Edits to a minibinder against a Pseudomonas polyhydroxyalkanoic acid system protein

The target is a polyhydroxyalkanoic acid system protein from Pseudomonas, or possibly one domain of it: MANVKITREHNLGLDKALASARALVDGLAEQYGLTTYWSDTGVTVKHGLTGITGTLEVTDKVVTVFVELNFLQSAFKGVIESTINSILNKELG

The starting design is a minibinder of 87 residues: SSPAGQEKFLKKMQPVLMQIHNLQQKYIAAGNDKKLKAKLRKKIAKKLKKAVEITQDFIDENDLSDDELRKLPKFLRVVRPIFLPDN

In silico complex, binder last:
């Protein structure tokens, strides 16, 4: 199994980072058919068509994204990493 | 399938999928340039054909489990919509 883990520092503070994550993930869930499972500090998502699962966790200083990939899904590892880094660059600057 | 067969498939498939991704980013960035978009769609289609060939080779060269066989068409369905959202 291949995994993607990306950690990115931020200066938003916990409350603003969670609000930004909420808006971002809710939009992606509607657009791509993700099931979301929210907690106080993060979210677990599942893509219904592919079964890909991922988590996003937020502290006052960092955002951590973790995606678990099975054999076939791991063919997309590079694409997933590039996409997540692009989103984080745009949202966290 | 065996770990060696899986590794061979991934080594061939990963760069092809990254190339498709990069071409899609250029396609999106081309905006209203219809001539450039048509050229990029041709390149993307060629790379998708390569991805199908790699998958067919994997099927031909390996003893696939029933689970693997059921998942292969599903994998191909995901690849196409992700990289060519305009129909």
């Amino acid at each position: 199994m291949a995994n993607v883990k990306i950690t990115r520092e931020h200066n938003l503070g916990l409350d603003k980072a969670l609000a930004s994550a909420r808006a971002l993930v809710d939009g992606l869930a509607e657009q791509y058919g993700l099931t979301t499972y929210w907690s106080d500090t993060g979210v677990t998502v599942k893509h219904g068509l592919t079964g890909i699962t991922g988590t996003l966790e937020v502290t006052d200083k960092v955002v951590t994204v973790f995606v678990e990939l099975n054999f076939l899904q791991s063919a997309f590892k590079g694409v997933i990493e590039s996409t997540i880094n692009s989103i984080l660059n745009k949202e966290l600057g | 399938s065996s770990p060696a067969g899986q590794e061979k498939f991934l080594k061939k498939m990963q760069p092809v999928l990254m190339q498709i991704h990069n071409l899609q980013q250029k396609y999106i960035a081309a905006g209203n340039d219809k001539k450039l978009k048509a050229k990029l769609r041709k390149k993307i289609a060629k790379k998708l054909k390569k991805a199908v060939e790699i998958t067919q080779d994997f099927i031909d060269e390996n003893d696939l489990s029933d689970d693997e066989l059921r998942k292969l068409p599903k994998f191909l369905r995901v690849v196409r919509p992700i990289f060519l959202p305009d129909n």

The site is mostly helical and centres on the target's Phe71, Leu72, Ala75, Phe76 and Val79, a nonpolar surface with Ser74, Gly78 and Ser82 alongside. The starting binder covers it with helices 1 and 3, while helix 2 contributes Phe58. All structures and binding outcomes here are computer predictions, not measurements.

Design 1. Q: Binder Gln14, in helix 1, hydrogen bonds to the backbone of target Ser74 and rests against target Ala75. What does changing glutamine 14 to valine do? A: Predicted binding is much weaker than for the starting design, and the edit is dropped. The model finds no reliable placement for the binder. Valine's short side chain cannot form a hydrogen bond, so the edit probably removes a polar anchor.

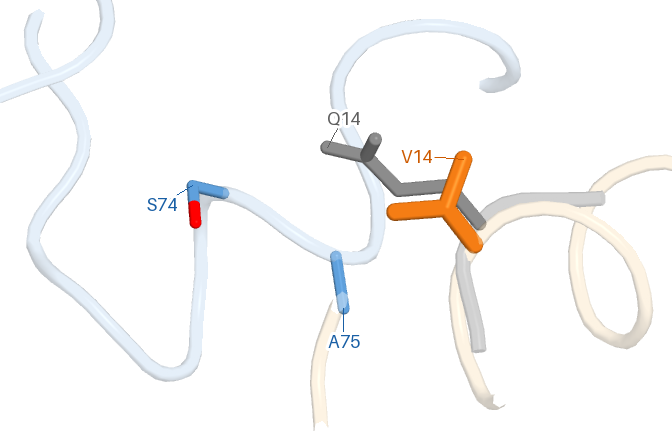
Glutamine 14 to valine, with the old side chain in gray, the new one in orange and target Ser74 and Ala75 in blue. The close-ups each come from a single predicted structure, whose polar contacts are dashed; the discussion ignores those that don't recur across predictions.

Design 2. Q: In helix 3, binder Phe75 lies against target Leu72, Ala75 and Phe76. How does phenylalanine 75 to glutamine fare? A: Predicted affinity decreases sharply, so phenylalanine stays. No dependable bound structure emerges. A polar amide is probably a poor substitute for a broad ring covering the nonpolar middle of the site.

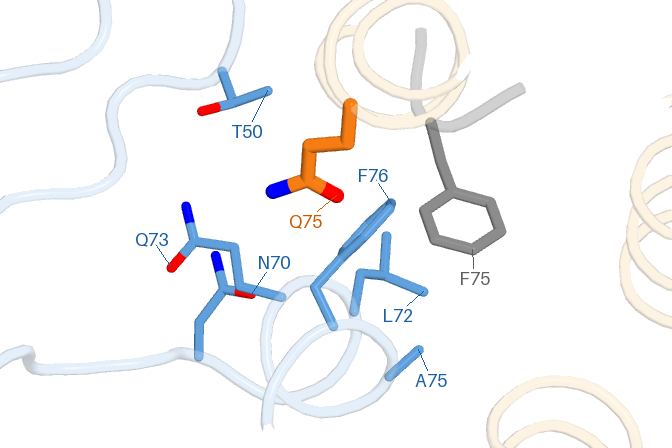
Phenylalanine 75 to glutamine, with target residues including Leu72, Ala75 and Phe76.

Design 3. Q: Binder Gln6, early in helix 1, leans on target Phe71. What follows from changing glutamine 6 to methionine? A: The variant has far weaker predicted binding and is set aside. Its position on the target is uncertain. Methionine usually suits an aromatic neighbour, so the contact alone does not explain the loss; glutamine's polar tip may matter here.

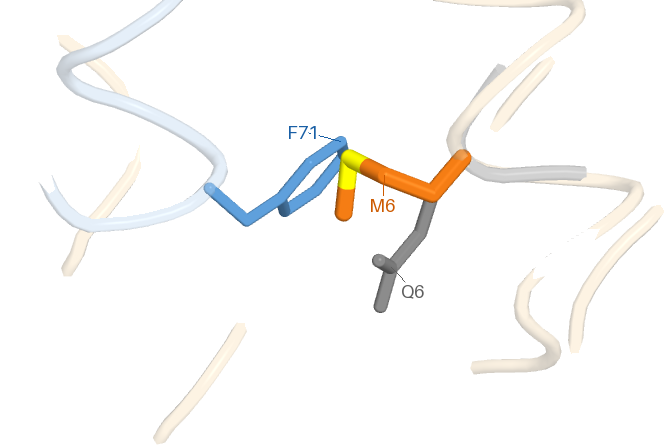
Glutamine 6 to methionine, overlaid on the earlier design's pose beside target Phe71.

Design 4. Q: What is the effect of valine 79 to lysine, where the binder's helix 3 meets target Phe76? A: There is a large decrease in predicted affinity, and valine is retained. The modelled complex is too uncertain to show new contacts. Lysine likely brings too much length, and a charge, to a spot suited to a compact nonpolar group.

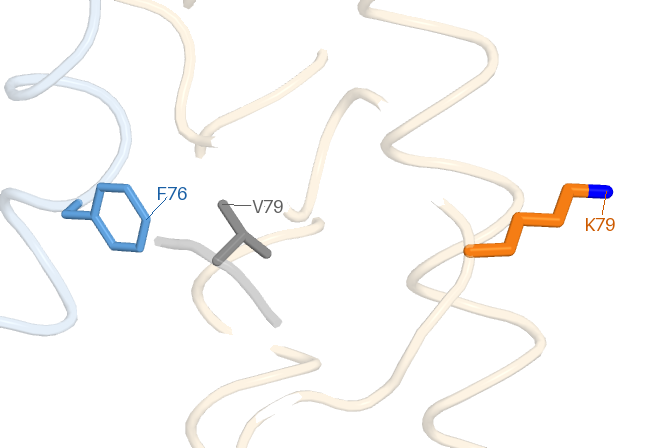
Valine 79 to lysine, placed on the earlier design's pose near target Phe76.

Design 5. Q: Binder Leu10, in helix 1, sits against target Phe71 and Ala75. What comes of leucine 10 to glutamine? A: Predicted binding becomes much weaker, and the edit is not kept. The binder no longer settles into a clear position. Glutamine is close to leucine in size, which suggests that the loss of nonpolar character is the problem.

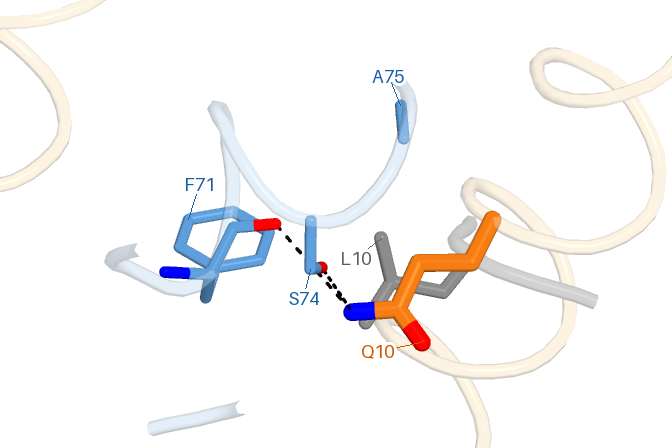
Leucine 10 to glutamine, with target Phe71, Ser74 and Ala75.

Design 6. Q: The ring of binder Phe9, in helix 1, contacts target Phe71 and Leu72. How does phenylalanine 9 to isoleucine compare? A: Predicted affinity decreases greatly, leaving the starting design in place. The model cannot dock this variant convincingly. Isoleucine is also hydrophobic, so the position probably depends on the ring's reach and flat shape.

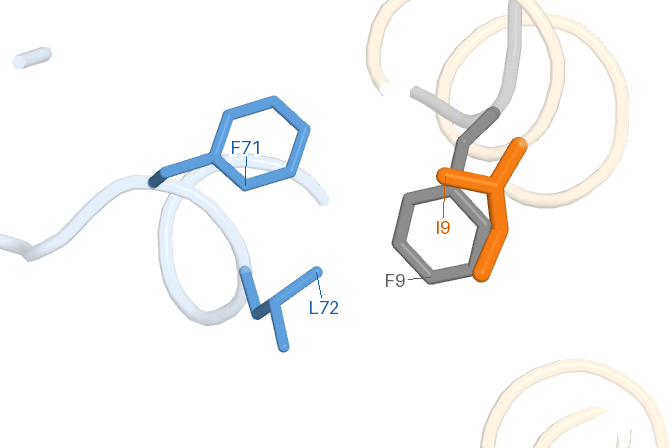
Phenylalanine 9 to isoleucine, beside target Phe71 and Leu72.

Design 7. Q: What about glutamine 6 to leucine, at the binder's helix 1 contact with target Phe71? A: Predicted binding is far weaker, and glutamine remains. There is no trustworthy arrangement to inspect. With both leucine and methionine faring badly, the amide may help set the local geometry or interact with water, though no hydrogen bond to the target is seen.

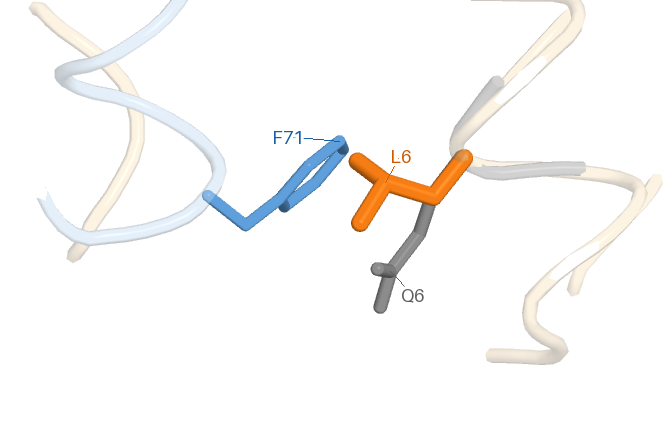
Glutamine 6 to leucine, superimposed on the earlier design's pose with target Phe71.

Design 8. Q: The binder's Leu72, in helix 3, only grazes the target's Leu72. What happens on changing binder leucine 72 to alanine? A: Predicted affinity decreases steeply, and the edit is discarded. How the chains meet becomes unclear. So light a contact hardly accounts for this; the leucine may also support the binder's own helix packing.

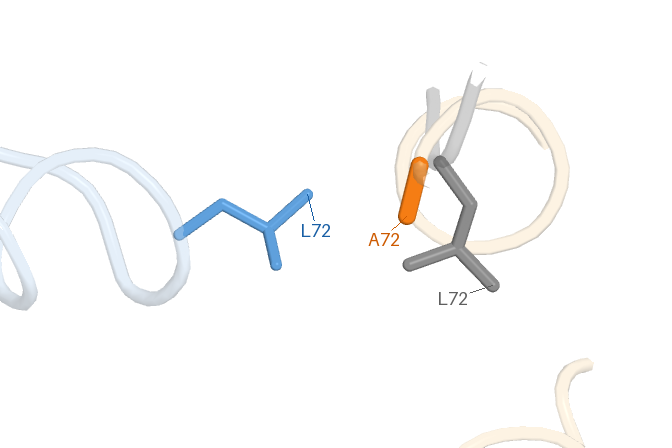
Binder leucine 72 to alanine, overlaid on the earlier design's pose next to the target's Leu72.

Design 9. Q: Binder Pro81, in helix 3, makes no consistent contact with the target. What does proline 81 to lysine do? A: Predicted binding is stronger, and this becomes the best design so far. Lys81 also lacks a consistent target contact in this design, so the contacts do not explain the gain. Proline has no backbone amide hydrogen and tends to disrupt helices, so replacing it may steady the stretch bearing binder Val79 and Phe83.

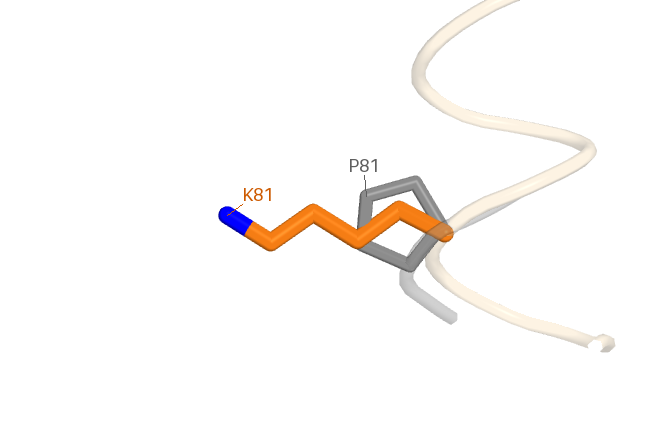
Proline 81 to lysine, with no target residue near enough to be drawn.

Design 10. Q: With Lys81 in the binder, its Phe9 still lies against target Phe71 and Leu72. How does phenylalanine 9 to isoleucine fare in this setting? A: Against the best design so far, predicted binding is much weaker, and phenylalanine is kept. The binder again lacks a reliable placement. The same result in both backgrounds supports the idea that this part of the target favors an aromatic ring.

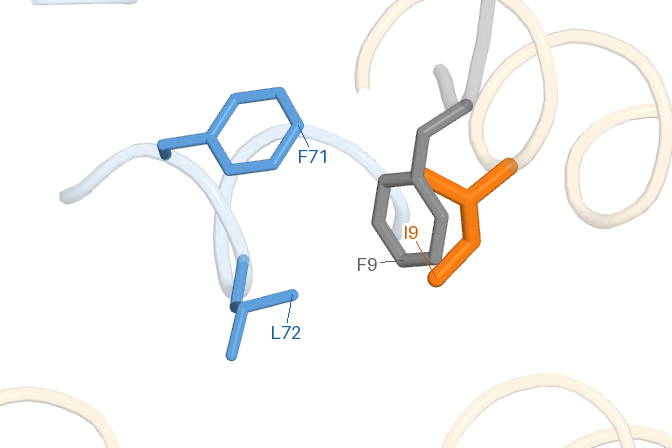
Phenylalanine 9 to isoleucine, shown with target Phe71 and Leu72.

Design 11. Q: Binder Phe83, late in helix 3, covers target Phe76 and Val79. What results from phenylalanine 83 to proline? A: Predicted affinity is about the same, and the edit is not carried forward. Pro83 has no lasting contact with the target, but binder Val78 now meets target Phe76. That contact may compensate, or the ring may contribute little this close to the chain's end.

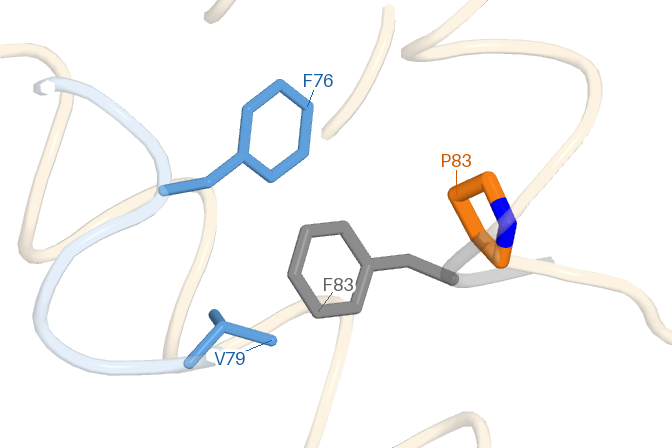
Phenylalanine 83 to proline, with target Phe76 and Val79.

Design 12. Q: In helix 3, binder Val78 just brushes Thr50 in a target loop. What is the effect of valine 78 to alanine? A: Predicted affinity increases, so Ala78 joins Lys81 in the best design so far. The alanine rests on target Leu49, and binder Ile82 gains a contact with His47 in a target strand. The smaller side chain may let helix 3 fit more closely here, and alanine's preference for helices could also help.

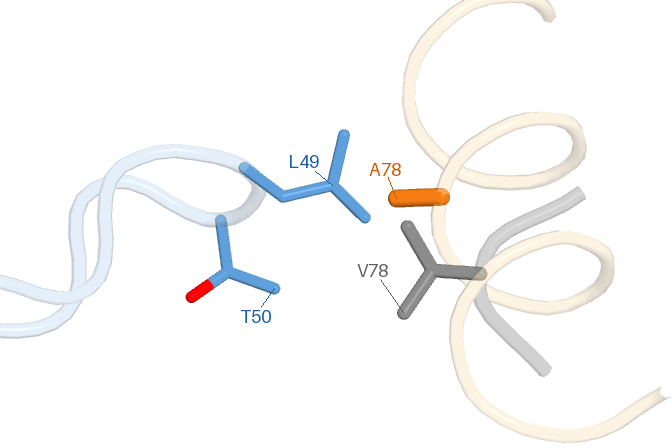
Valine 78 to alanine, beside target Leu49 and Thr50.

Design 13. Q: Binder Val79, the next residue along helix 3, presses on target Phe76. What follows from valine 79 to glycine? A: Predicted binding is far weaker, and valine stays. Gly79 scarcely reaches target Phe76, and binder Leu10 loses a contact it had acquired with target Ser74, although binder His21 gains a hydrogen bond to target Ser82. Removing the side chain probably leaves a gap and loosens the helix. Taken with the lysine variant, this points to a need for modest nonpolar bulk.

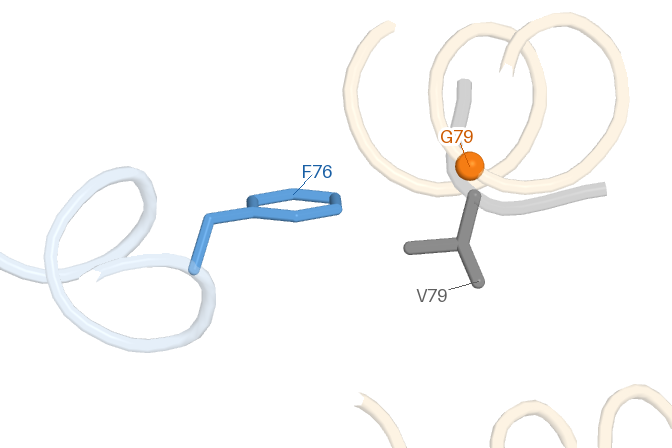
Valine 79 to glycine, next to target Phe76.

Design 14. Q: Binder Met18, in helix 1, lies over target Gly78. How does methionine 18 to leucine compare? A: Predicted affinity is essentially unchanged, and methionine is retained. Leu18 covers the same target glycine. Since glycine offers no side chain to fit around, either nonpolar residue can probably rest there.

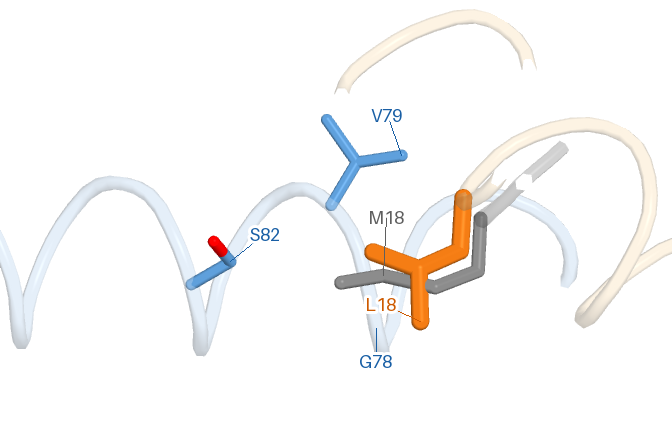
Methionine 18 to leucine, with target Gly78, Val79 and Ser82.

Design 15. Q: Binder Asp67, in helix 3, has no regular partner on the target. What does aspartate 67 to arginine bring? A: Predicted binding holds roughly level, so the best design so far stands. Arg67 finds no regular partner either. Reversing the charge likely matters little because the position lies outside the interface.

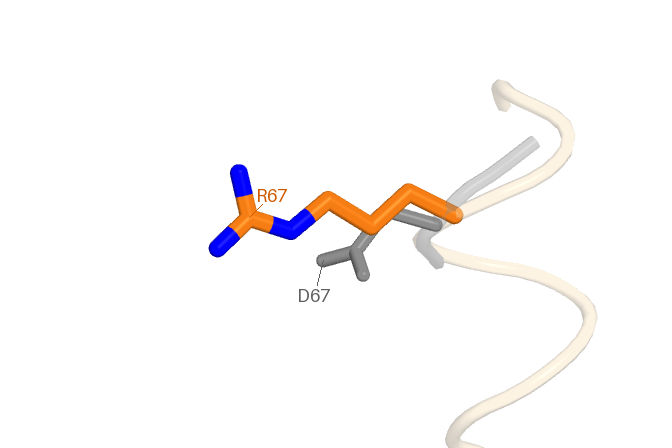
Aspartate 67 to arginine, with no target residue close enough to show.

Design 16. Q: In the best design so far, Leu10 of helix 1 touches target Phe71, Ser74 and Ala75. What comes of leucine 10 to serine? A: Predicted affinity decreases by a wide margin, and leucine is kept. Ser10 hydrogen bonds to target Ser74 but gives up the packing against target Phe71 and Ala75. As with glutamine, a polar side chain seems unable to replace leucine's nonpolar surface, even with a new hydrogen bond.

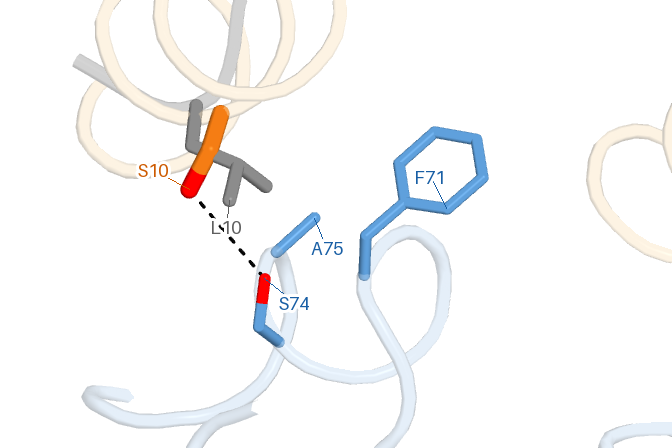
Leucine 10 to serine, beside target Phe71, Ser74 and Ala75.

Design 17. Q: Binder Leu17, in helix 1, nestles against target Ala75 and Phe76. What happens with leucine 17 to valine? A: Predicted binding is weaker, and the edit is left out. Val17 touches the same target residues, but binder Met13 loses its contact with target Ala75 while binder Ala78 gains one with target Phe76. The shorter side chain, which is also less suited to a helix, may shift how the binder sits.

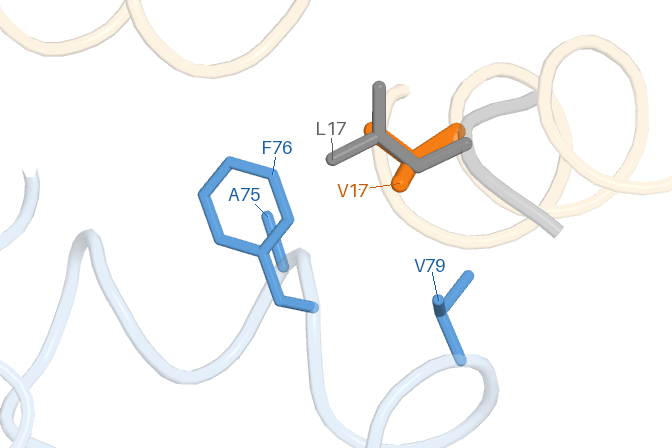
Leucine 17 to valine, with target Ala75, Phe76 and Val79.

The best design overall is design 12, which combines proline 81 to lysine with valine 78 to alanine. Its predicted binding is much stronger than the starting design's, and its interface is modelled with confidence.

Its sequence is: SSPAGQEKFLKKMQPVLMQIHNLQQKYIAAGNDKKLKAKLRKKIAKKLKKAVEITQDFIDENDLSDDELRKLPKFLRAVRKIFLPDN

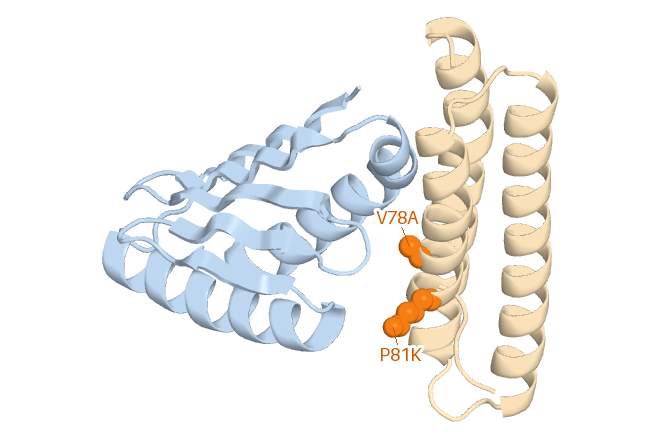
The whole final complex, with the target in pale blue, the binder in pale orange and the edited binder side chains, Ala78 and Lys81, as orange spheres.

For this target, the predictions favor a closely fitted nonpolar face over its Phe71, Leu72, Ala75 and Phe76. On the binder, that means aromatic rings at positions 9 and 75, leucines at 10 and 17, and a compact nonpolar residue such as valine at 79. They also favor glutamine at 14, which can hydrogen bond to the target's backbone, along with binder Gln6 and Leu72, whose roles are less clear.

In the binder's helix 3, the predictions prefer small alanine to valine at 78, and lysine to proline at 81. In the final complex both lie against target Leu49, while binder Ile82 meets target His47 and Phe76. Binder positions 18, 67 and 83 each tolerate the one substitution tried. The changes to avoid, as modelled, are polar or charged groups in the binder's nonpolar centre, smaller side chains at 9, 10, 17, 72 or 79, and nonpolar replacements for its glutamines at 6 and 14.